Tuning a nanobody against a fungal ABM domain

The target is an ABM domain-containing protein from the Sordariomycetes fungi, and the sequence used here may be just one domain of it. The site spans helices, strands and loops, mixing hydrophobic patches with charged side chains.

Target sequence: MASNHGISLHVTVYIDPENVSKFLEYFKPVYDKVVAEPECTFFEVYQSPEDPGTLHWVENWNQTTDWLLNVQIPKDYYKEYFAATEPMFVKPREFKVYNRLGSQYYTAK

Starting nanobody: QLQLVESGGGLVQAGGSMRLSCAASRNISFDLPGWHRQAPGKQRELVAKILGSLTAYADSVKGRFTISRDNTKNTVYLQMNSLKVEDTAVYYCAALDLSKKKLYWGQGTQVTVSS

A model of the two together, with the target as the first chain:
Amino acid sequence: MASNHGISLHVTVYIDPENVSKFLEYFKPVYDKVVAEPECTFFEVYQSPEDPGTLHWVENWNQTTDWLLNVQIPKDYYKEYFAATEPMFVKPREFKVYNRLGSQYYTAK
Amino acid sequence: QLQLVESGGGLVQAGGSMRLSCAASRNISFDLPGWHRQAPGKQRELVAKILGSLTAYADSVKGRFTISRDNTKNTVYLQMNSLKVEDTAVYYCAALDLSKKKLYWGQGTQVTVSS
Repeated sequence: MASNHGISLHVTVYIDPENVSKFLEYFKPVYDKVVAEPECTFFEVYQSPEDPGTLHWVENWNQTTDWLLNVQIPKDYYKEYFAATEPMFVKPREFKVYNRLGSQYYTAK
Repeated sequence: QLQLVESGGGLVQAGGSMRLSCAASRNISFDLPGWHRQAPGKQRELVAKILGSLTAYADSVKGRFTISRDNTKNTVYLQMNSLKVEDTAVYYCAALDLSKKKLYWGQGTQVTVSS
């Protein structure tokens, strides 16, 4: 029990730049479903300016890593996204998890 | 198709350690592999899962068991420490193919912990 402020999942994917628009087309419907989950408290997607095929996003959850793997990731609405996008990755996805430190160190305007 | 083959089971004394291995017939870096176990007269239960560096464990094994993977060998491991008699079970490797929502199982390996 490291923290009761939830977790932040950082994901990086590596795609041929020519496929970024197609990737985002498959990504958006899953994004819409994920941000509608009451447990998801923040979501933002970024693109590397140096490597346009490198995308990064942050997902904050008011749940544990155990919950993420046992409850969220297995949801059916990921199926089409995983199937369509897995062939696009030029190398494996990277995941990193951080404990959130709470509202003292969180600001959005 | 995905084939999973477990190894490393056997007899061990309580307090001891054992490492299980699961060899996959293909790259599983995009799957959600894990370990389950079924004790005599009990339902099969999740022990651990891994996706990239993310791990999840059953409460009964937290701090004692560690799941890990070697993507270059398409292999998933379960390191079991501080074993208890109640850890006696058949241990199954499983992997969920997230793109097809299909769950694959190995044949299982017996782990017996004696007092």

Residues are numbered sequentially along each chain, not by an antibody scheme. Every structure here is computed, and every outcome is inferred from those structures without any measurement. Each variant mutates the nanobody and is compared with the best design so far, and its mutations carry forward only if it ranks better.

What does K49T do to binder Lys49, a CDR2 residue that hydrogen-bonds to target Asn70?

Prediction: The variant ranks worse. Threonine still bonds to Asn70, so that contact does not explain the drop, although binder Leu54 loses touch with target Thr65.

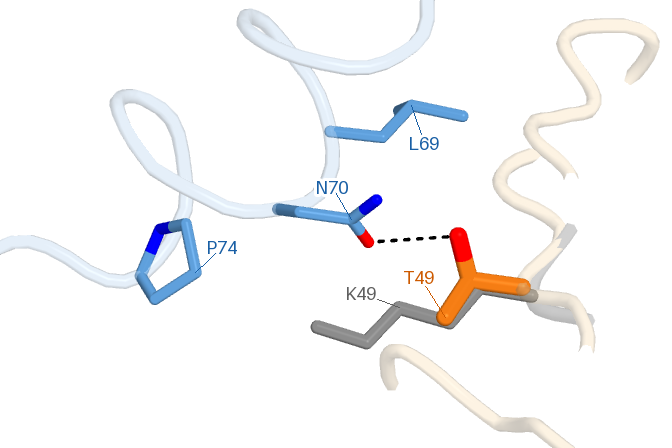
K49T near target Leu69, Asn70 and Pro74, with the old side chain gray, the new one orange and target residues blue. Here and below, any dashes link polar atoms that lie close in one sampled model; only those that persist from model to model count as bonds in the text.

Binder Leu54 nestles among target Leu9, Thr65, Leu69, Phe95 and Val97, while binder Tyr57 grazes target Asp66. How do L54A and Y57D fare together?

Prediction: They rank about the same and are not kept. Ala54 retains only Val97, and Asp57 puts a like charge beside Asp66. New contacts elsewhere, with target Pro92 and Ile73, may compensate.

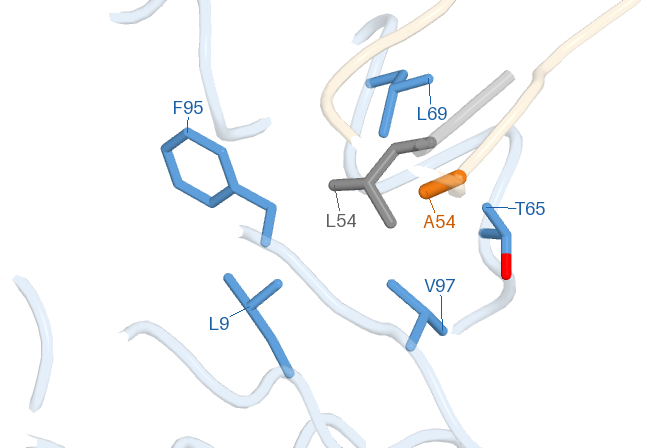
L54A among target Leu9, Thr65, Leu69, Phe95 and Val97.

In CDR3, binder Leu98 rests against target Ile73 and Phe82. What comes of L98F?

Prediction: It ranks far worse. The ring keeps Phe82 but loses Ile73, and binder Lys101 gives up its hydrogen bond to the backbone of target Pro74. The added bulk probably shifts the loop.

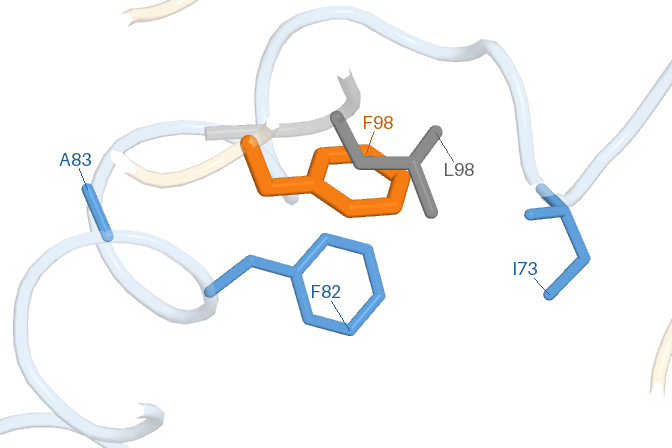
L98F beside target Ile73, Phe82 and Ala83.

What about F30R in CDR1, where binder Phe30 lies against target Glu86 and Phe89?

Prediction: This ranks better and becomes the best design so far. Arg30 touches Glu86 but not Phe89, binder Ser29 gains a hydrogen bond to Glu86, and binder Leu51 reaches target Ile73. A polar, positive tip plausibly suits the acidic neighbor.

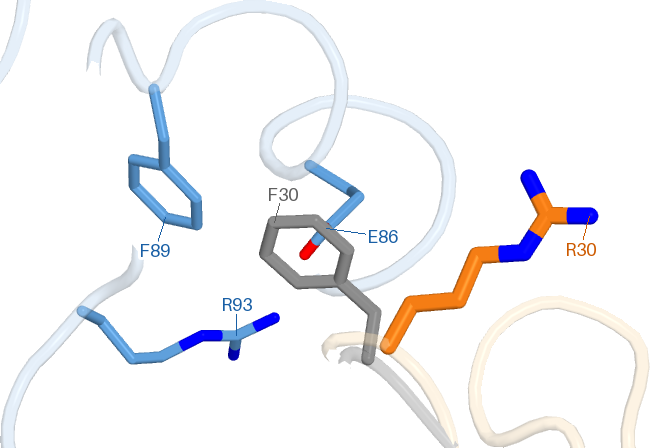
F30R near target Glu86, Phe89 and Arg93.

Binder Gly52 in CDR2 only brushes target Phe95. Does G52D change the ranking?

Prediction: The ranking holds roughly level, so glycine stays. Asp52 leans on Phe95 and forms a salt bridge with target Arg93, gains perhaps offset by binder Leu51 leaving target Ile73.

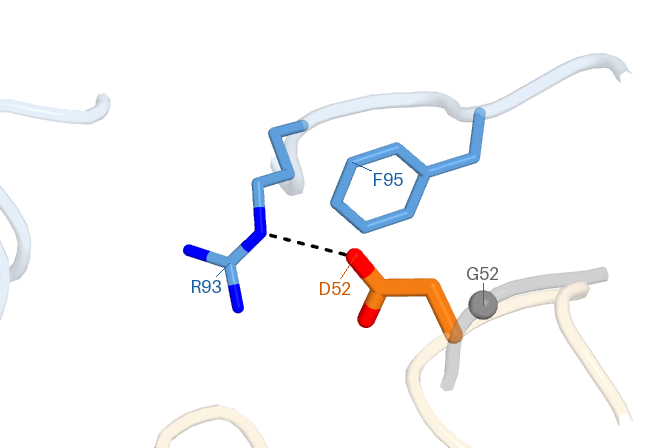
G52D beside target Arg93 and Phe95.

How does the combination R30L, K49Q, S99W and K100Q do? Binder Arg30 touches target Glu86, and binder Lys49 hydrogen-bonds to target Asn70 and the Leu69 backbone. In CDR3, Ser99 meets target Phe82 and Ala83, and Lys100 skims target Lys79.

Prediction: It ranks far worse, with no reliable placement on the target. Tryptophan may crowd the helix, but no single mutation can be blamed.

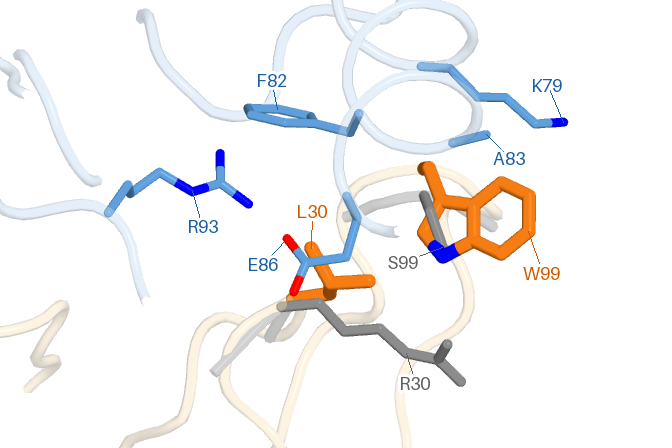
S99W and R30L, overlaid on the earlier design's pose, near target Phe82, Ala83 and Glu86.

What follows from S29I, R30Y, G52D and Y57W? Binder Ser29 and Arg30 both contact target Glu86, binder Gly52 brushes target Phe95, and the backbone of binder Tyr57 hydrogen-bonds to target Asp66.

Prediction: The variant ranks better, and all four mutations carry forward. Ile29 meets target Pro92, while Tyr30 spreads across target Glu86, Phe89, Pro92 and Arg93. Asp52 touches Phe95 and bonds to its backbone, and Trp57 preserves the bond to Asp66. Broader CDR1 packing may help, though the credit belongs to the set.

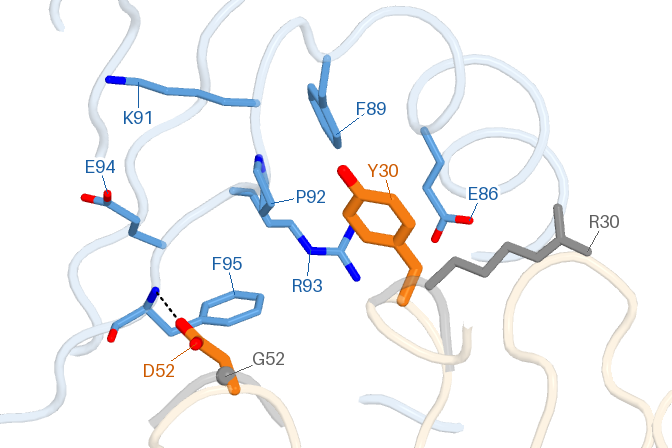
R30Y and G52D with target Glu86, Phe89, Pro92, Arg93 and Phe95.

Binder Tyr30 now covers target Glu86, Phe89, Pro92 and Arg93. What happens when Y30F removes its hydroxyl?

Prediction: The design ranks far worse. Phe30 holds Glu86 and Phe89 but loses Pro92 and Arg93. Together with F30R, this suggests that the position benefits from a long side chain with a polar end.

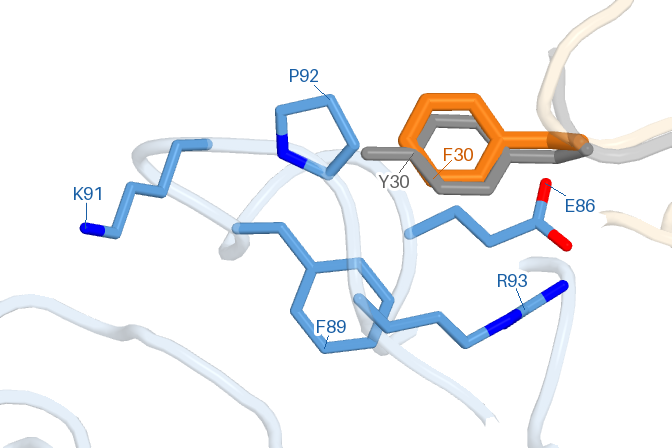
Y30F near target Glu86, Phe89, Pro92 and Arg93.

Binder Ser99 sits against target Phe82 and Ala83. How does S99E fare?

Prediction: It ranks far worse, and the modelled complex is uncertain. A longer, negative side chain may fit poorly on this nonpolar patch, especially with target Glu86 nearby.

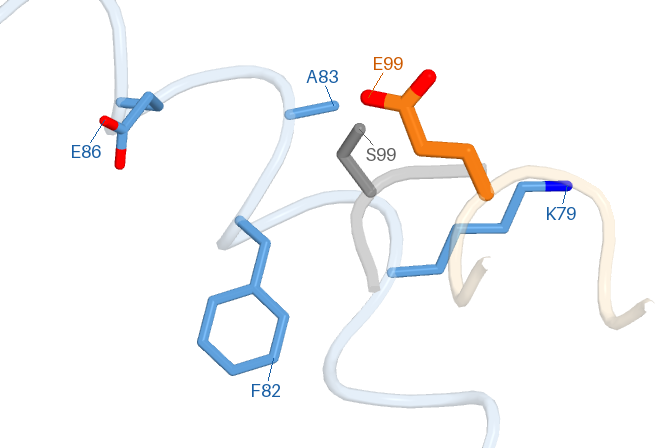
S99E beside target Lys79, Phe82, Ala83 and Glu86.

Binder Leu51 contacts target Leu69 and Phe95, and binder Asp52 bonds to the Phe95 backbone. What do L51I and D52G do?

Prediction: The pair ranks far worse, leaving no dependable pose. Earlier designs tolerate Gly52, which casts suspicion on isoleucine's branching near the backbone, but L51I is not tested alone.

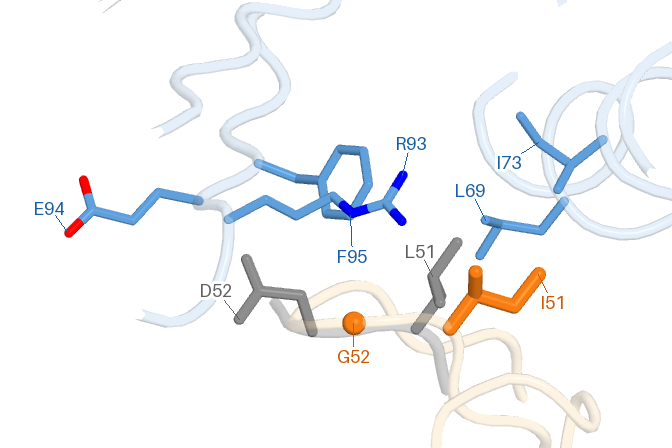
L51I and D52G near target Leu69, Ile73 and Phe95.

What if D52W replaces binder Asp52, with its packing and hydrogen bond at target Phe95?

Prediction: The result ranks far worse, and the nanobody cannot be placed with confidence. Glycine and aspartate both fit here, so tryptophan is probably too large.

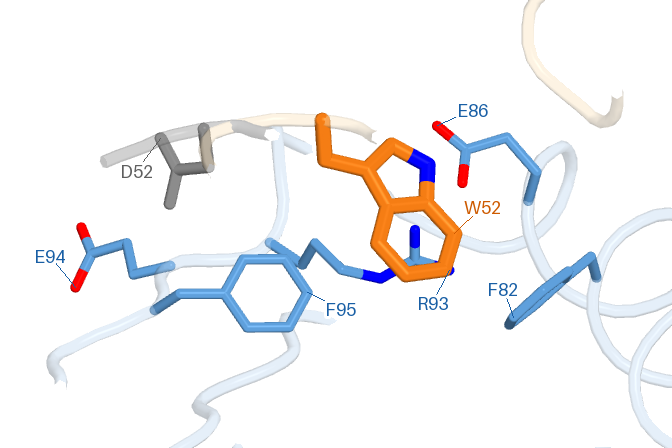
D52W with target Phe82, Glu86, Arg93 and Phe95.

Binder Pro33 in CDR1 has no consistent target contact, while binder Ser99 faces target Phe82 and Ala83. Where do P33V and S99A land?

Prediction: They rank better and join the best design so far. Ala99 keeps both partners, and Val33 still makes no steady contact. Binder Lys101 regains target Lys79, while some packing on target Pro74 and binder Trp57's bond to target Asp66 disappear. Alanine may suit the nonpolar patch, or valine may help shape CDR1.

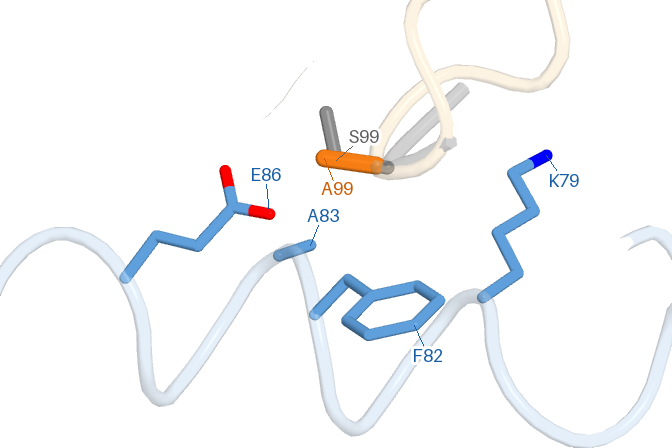
S99A beside target Lys79, Phe82, Ala83 and Glu86.

How does L54W play out where binder Leu54 meets target Leu9, Thr65, Leu69, Phe95 and Val97?

Prediction: It ranks far worse and yields no trustworthy arrangement. Given the earlier tolerance of alanine, this pocket seems to accept a smaller occupant more readily than a larger one.

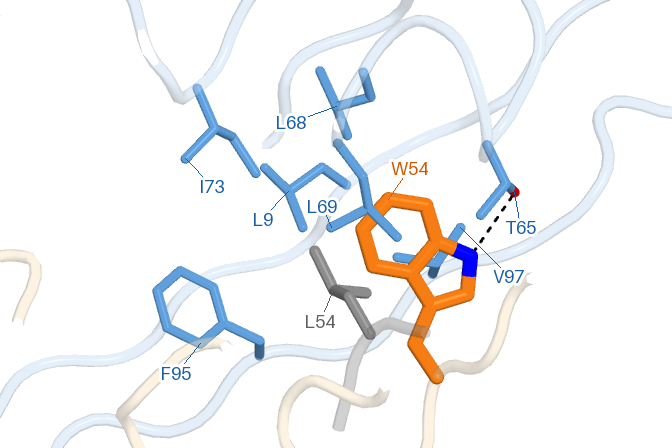
L54W among target Leu9, Thr65, Leu69, Phe95 and Val97.

What is the effect of Y30F, L51Q, D52P and L98V? Binder Tyr30 now touches target Glu86, Phe89 and Arg93. Binder Leu51 meets target Leu69, Ile73 and Phe95, binder Asp52 also meets Phe95, and binder Leu98 spans target Ile73 and Phe82.

Prediction: Together they rank far worse, with a pose too uncertain to read. Y30F is already costly alone, and polar glutamine on a hydrophobic surface may add to the damage.

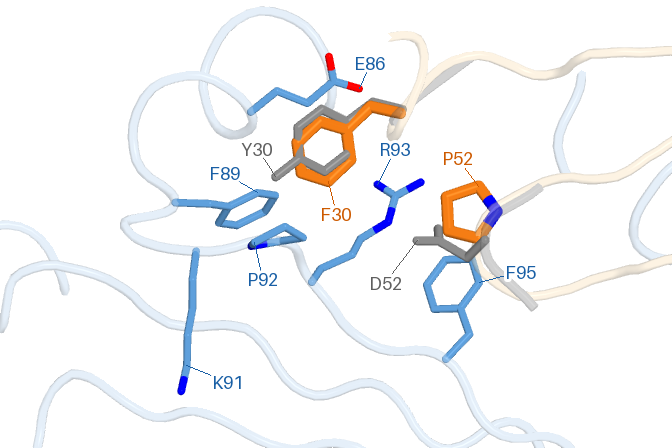
Y30F and D52P, overlaid on the earlier design's pose, near target Glu86, Phe89, Arg93 and Phe95.

What about Y30W and L54I, which change binder Tyr30 on the target's Glu86 patch and binder Leu54 in its pocket?

Prediction: This variant ranks far worse. Trp30 keeps tyrosine's partners and adds target Pro92, but Ile54 loses target Leu9 and Thr65, and the salt bridge from binder Lys62 to target Asp66 breaks. Looser seating around CDR2 or the missing hydroxyl could be responsible.

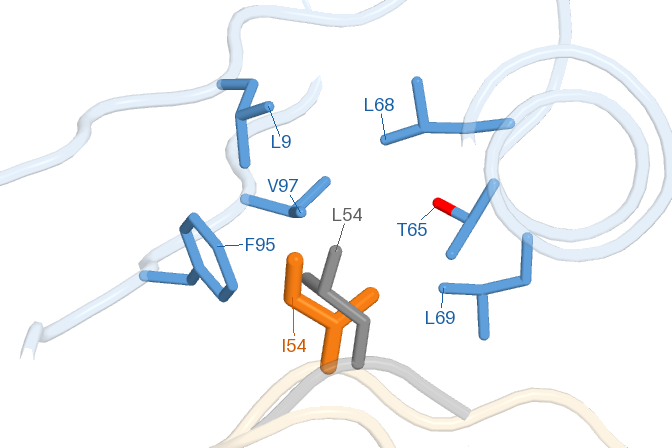
L54I among target Leu9, Thr65, Leu69, Phe95 and Val97.

How do Y30A, S53N, L98I and K100R fare? Binder Tyr30 covers the target's Glu86 patch, and binder Ser53 bonds to the backbone of target Phe95. In CDR3, Leu98 touches target Ile73 and Phe82, and Lys100 grazes target Lys79.

Prediction: They rank far worse. Asn53 and Arg100 preserve the old contacts, but Ala30 reaches only Glu86, and Ile98 trades Ile73 for target Tyr78. Binder Leu51 leaves Phe95, and binder Lys101 loses its bond to target Pro74. These losses probably add up.

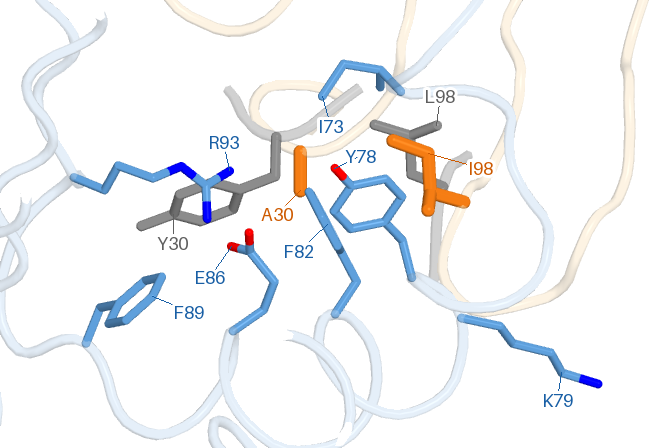
Y30A and L98I with target Ile73, Tyr78, Phe82, Glu86 and Phe89.

Binder Leu98 and Ala99 together cover target Ile73, Phe82 and Ala83. What do L98Y and A99F bring?

Prediction: The pair ranks far worse. Tyr98 hydrogen-bonds to the backbone of target Lys75 and Lys79, and Phe99 shifts onto Lys79, but Ile73 and Ala83 drop out of their reach. CDR1 also loses target Phe89 and Pro92, suggesting that the rings push the nanobody out of position.

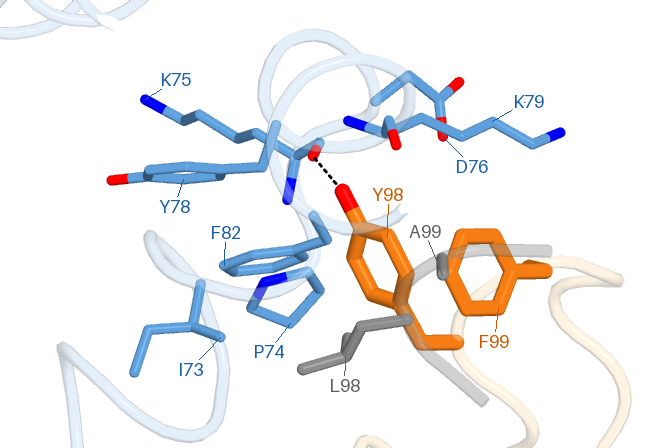
L98Y and A99F near target Ile73, Lys75, Tyr78, Lys79 and Phe82.

The best design overall is the one that adds P33V and S99A. Relative to the start it carries S29I, F30Y, P33V, G52D, Y57W and S99A, and it ranks far better, with a confidently predicted interface.

Final nanobody: QLQLVESGGGLVQAGGSMRLSCAASRNIIYDLVGWHRQAPGKQRELVAKILDSLTAWADSVKGRFTISRDNTKNTVYLQMNSLKVEDTAVYYCAALDLAKKKLYWGQGTQVTVSS

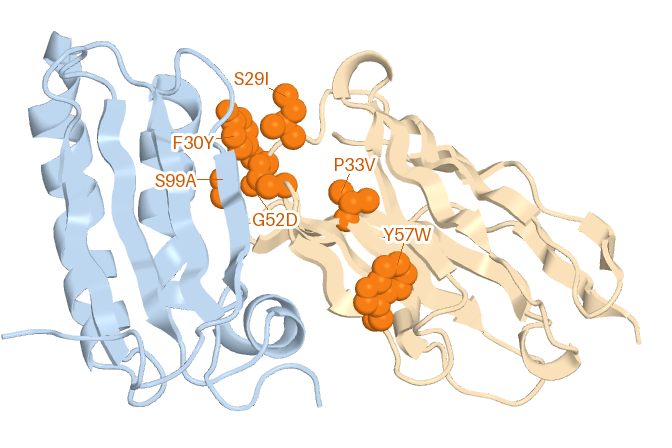
The final complex, with the target pale blue, the binder pale orange and side chains that differ from the start as orange spheres.

The predictions favor a binder that covers this target's hydrophobic patches with modestly sized side chains. Binder Leu51 and Leu54 sit around target Leu69 and Phe95, binder Leu98 spans target Ile73 and Phe82, and a small alanine or serine at binder position 99 fits against Phe82 and Ala83. Binder position 30 does best with a long, polar-tipped residue, with tyrosine reaching target Glu86, Phe89 and Arg93.

Polar contacts frame that core: binder Lys49 with target Asn70, binder Ser53 with the target's Phe95 backbone, and binder Lys62 and Lys101 with target Asp66 and Asp76, respectively. On the binder, the predictions disfavor aromatic bulk at positions 52, 54 and 98, glutamate at 99, threonine at 49 and removal of the Tyr30 hydroxyl. Large rings at 99 and replacements for Leu51 also look risky, though they appear only alongside other mutations.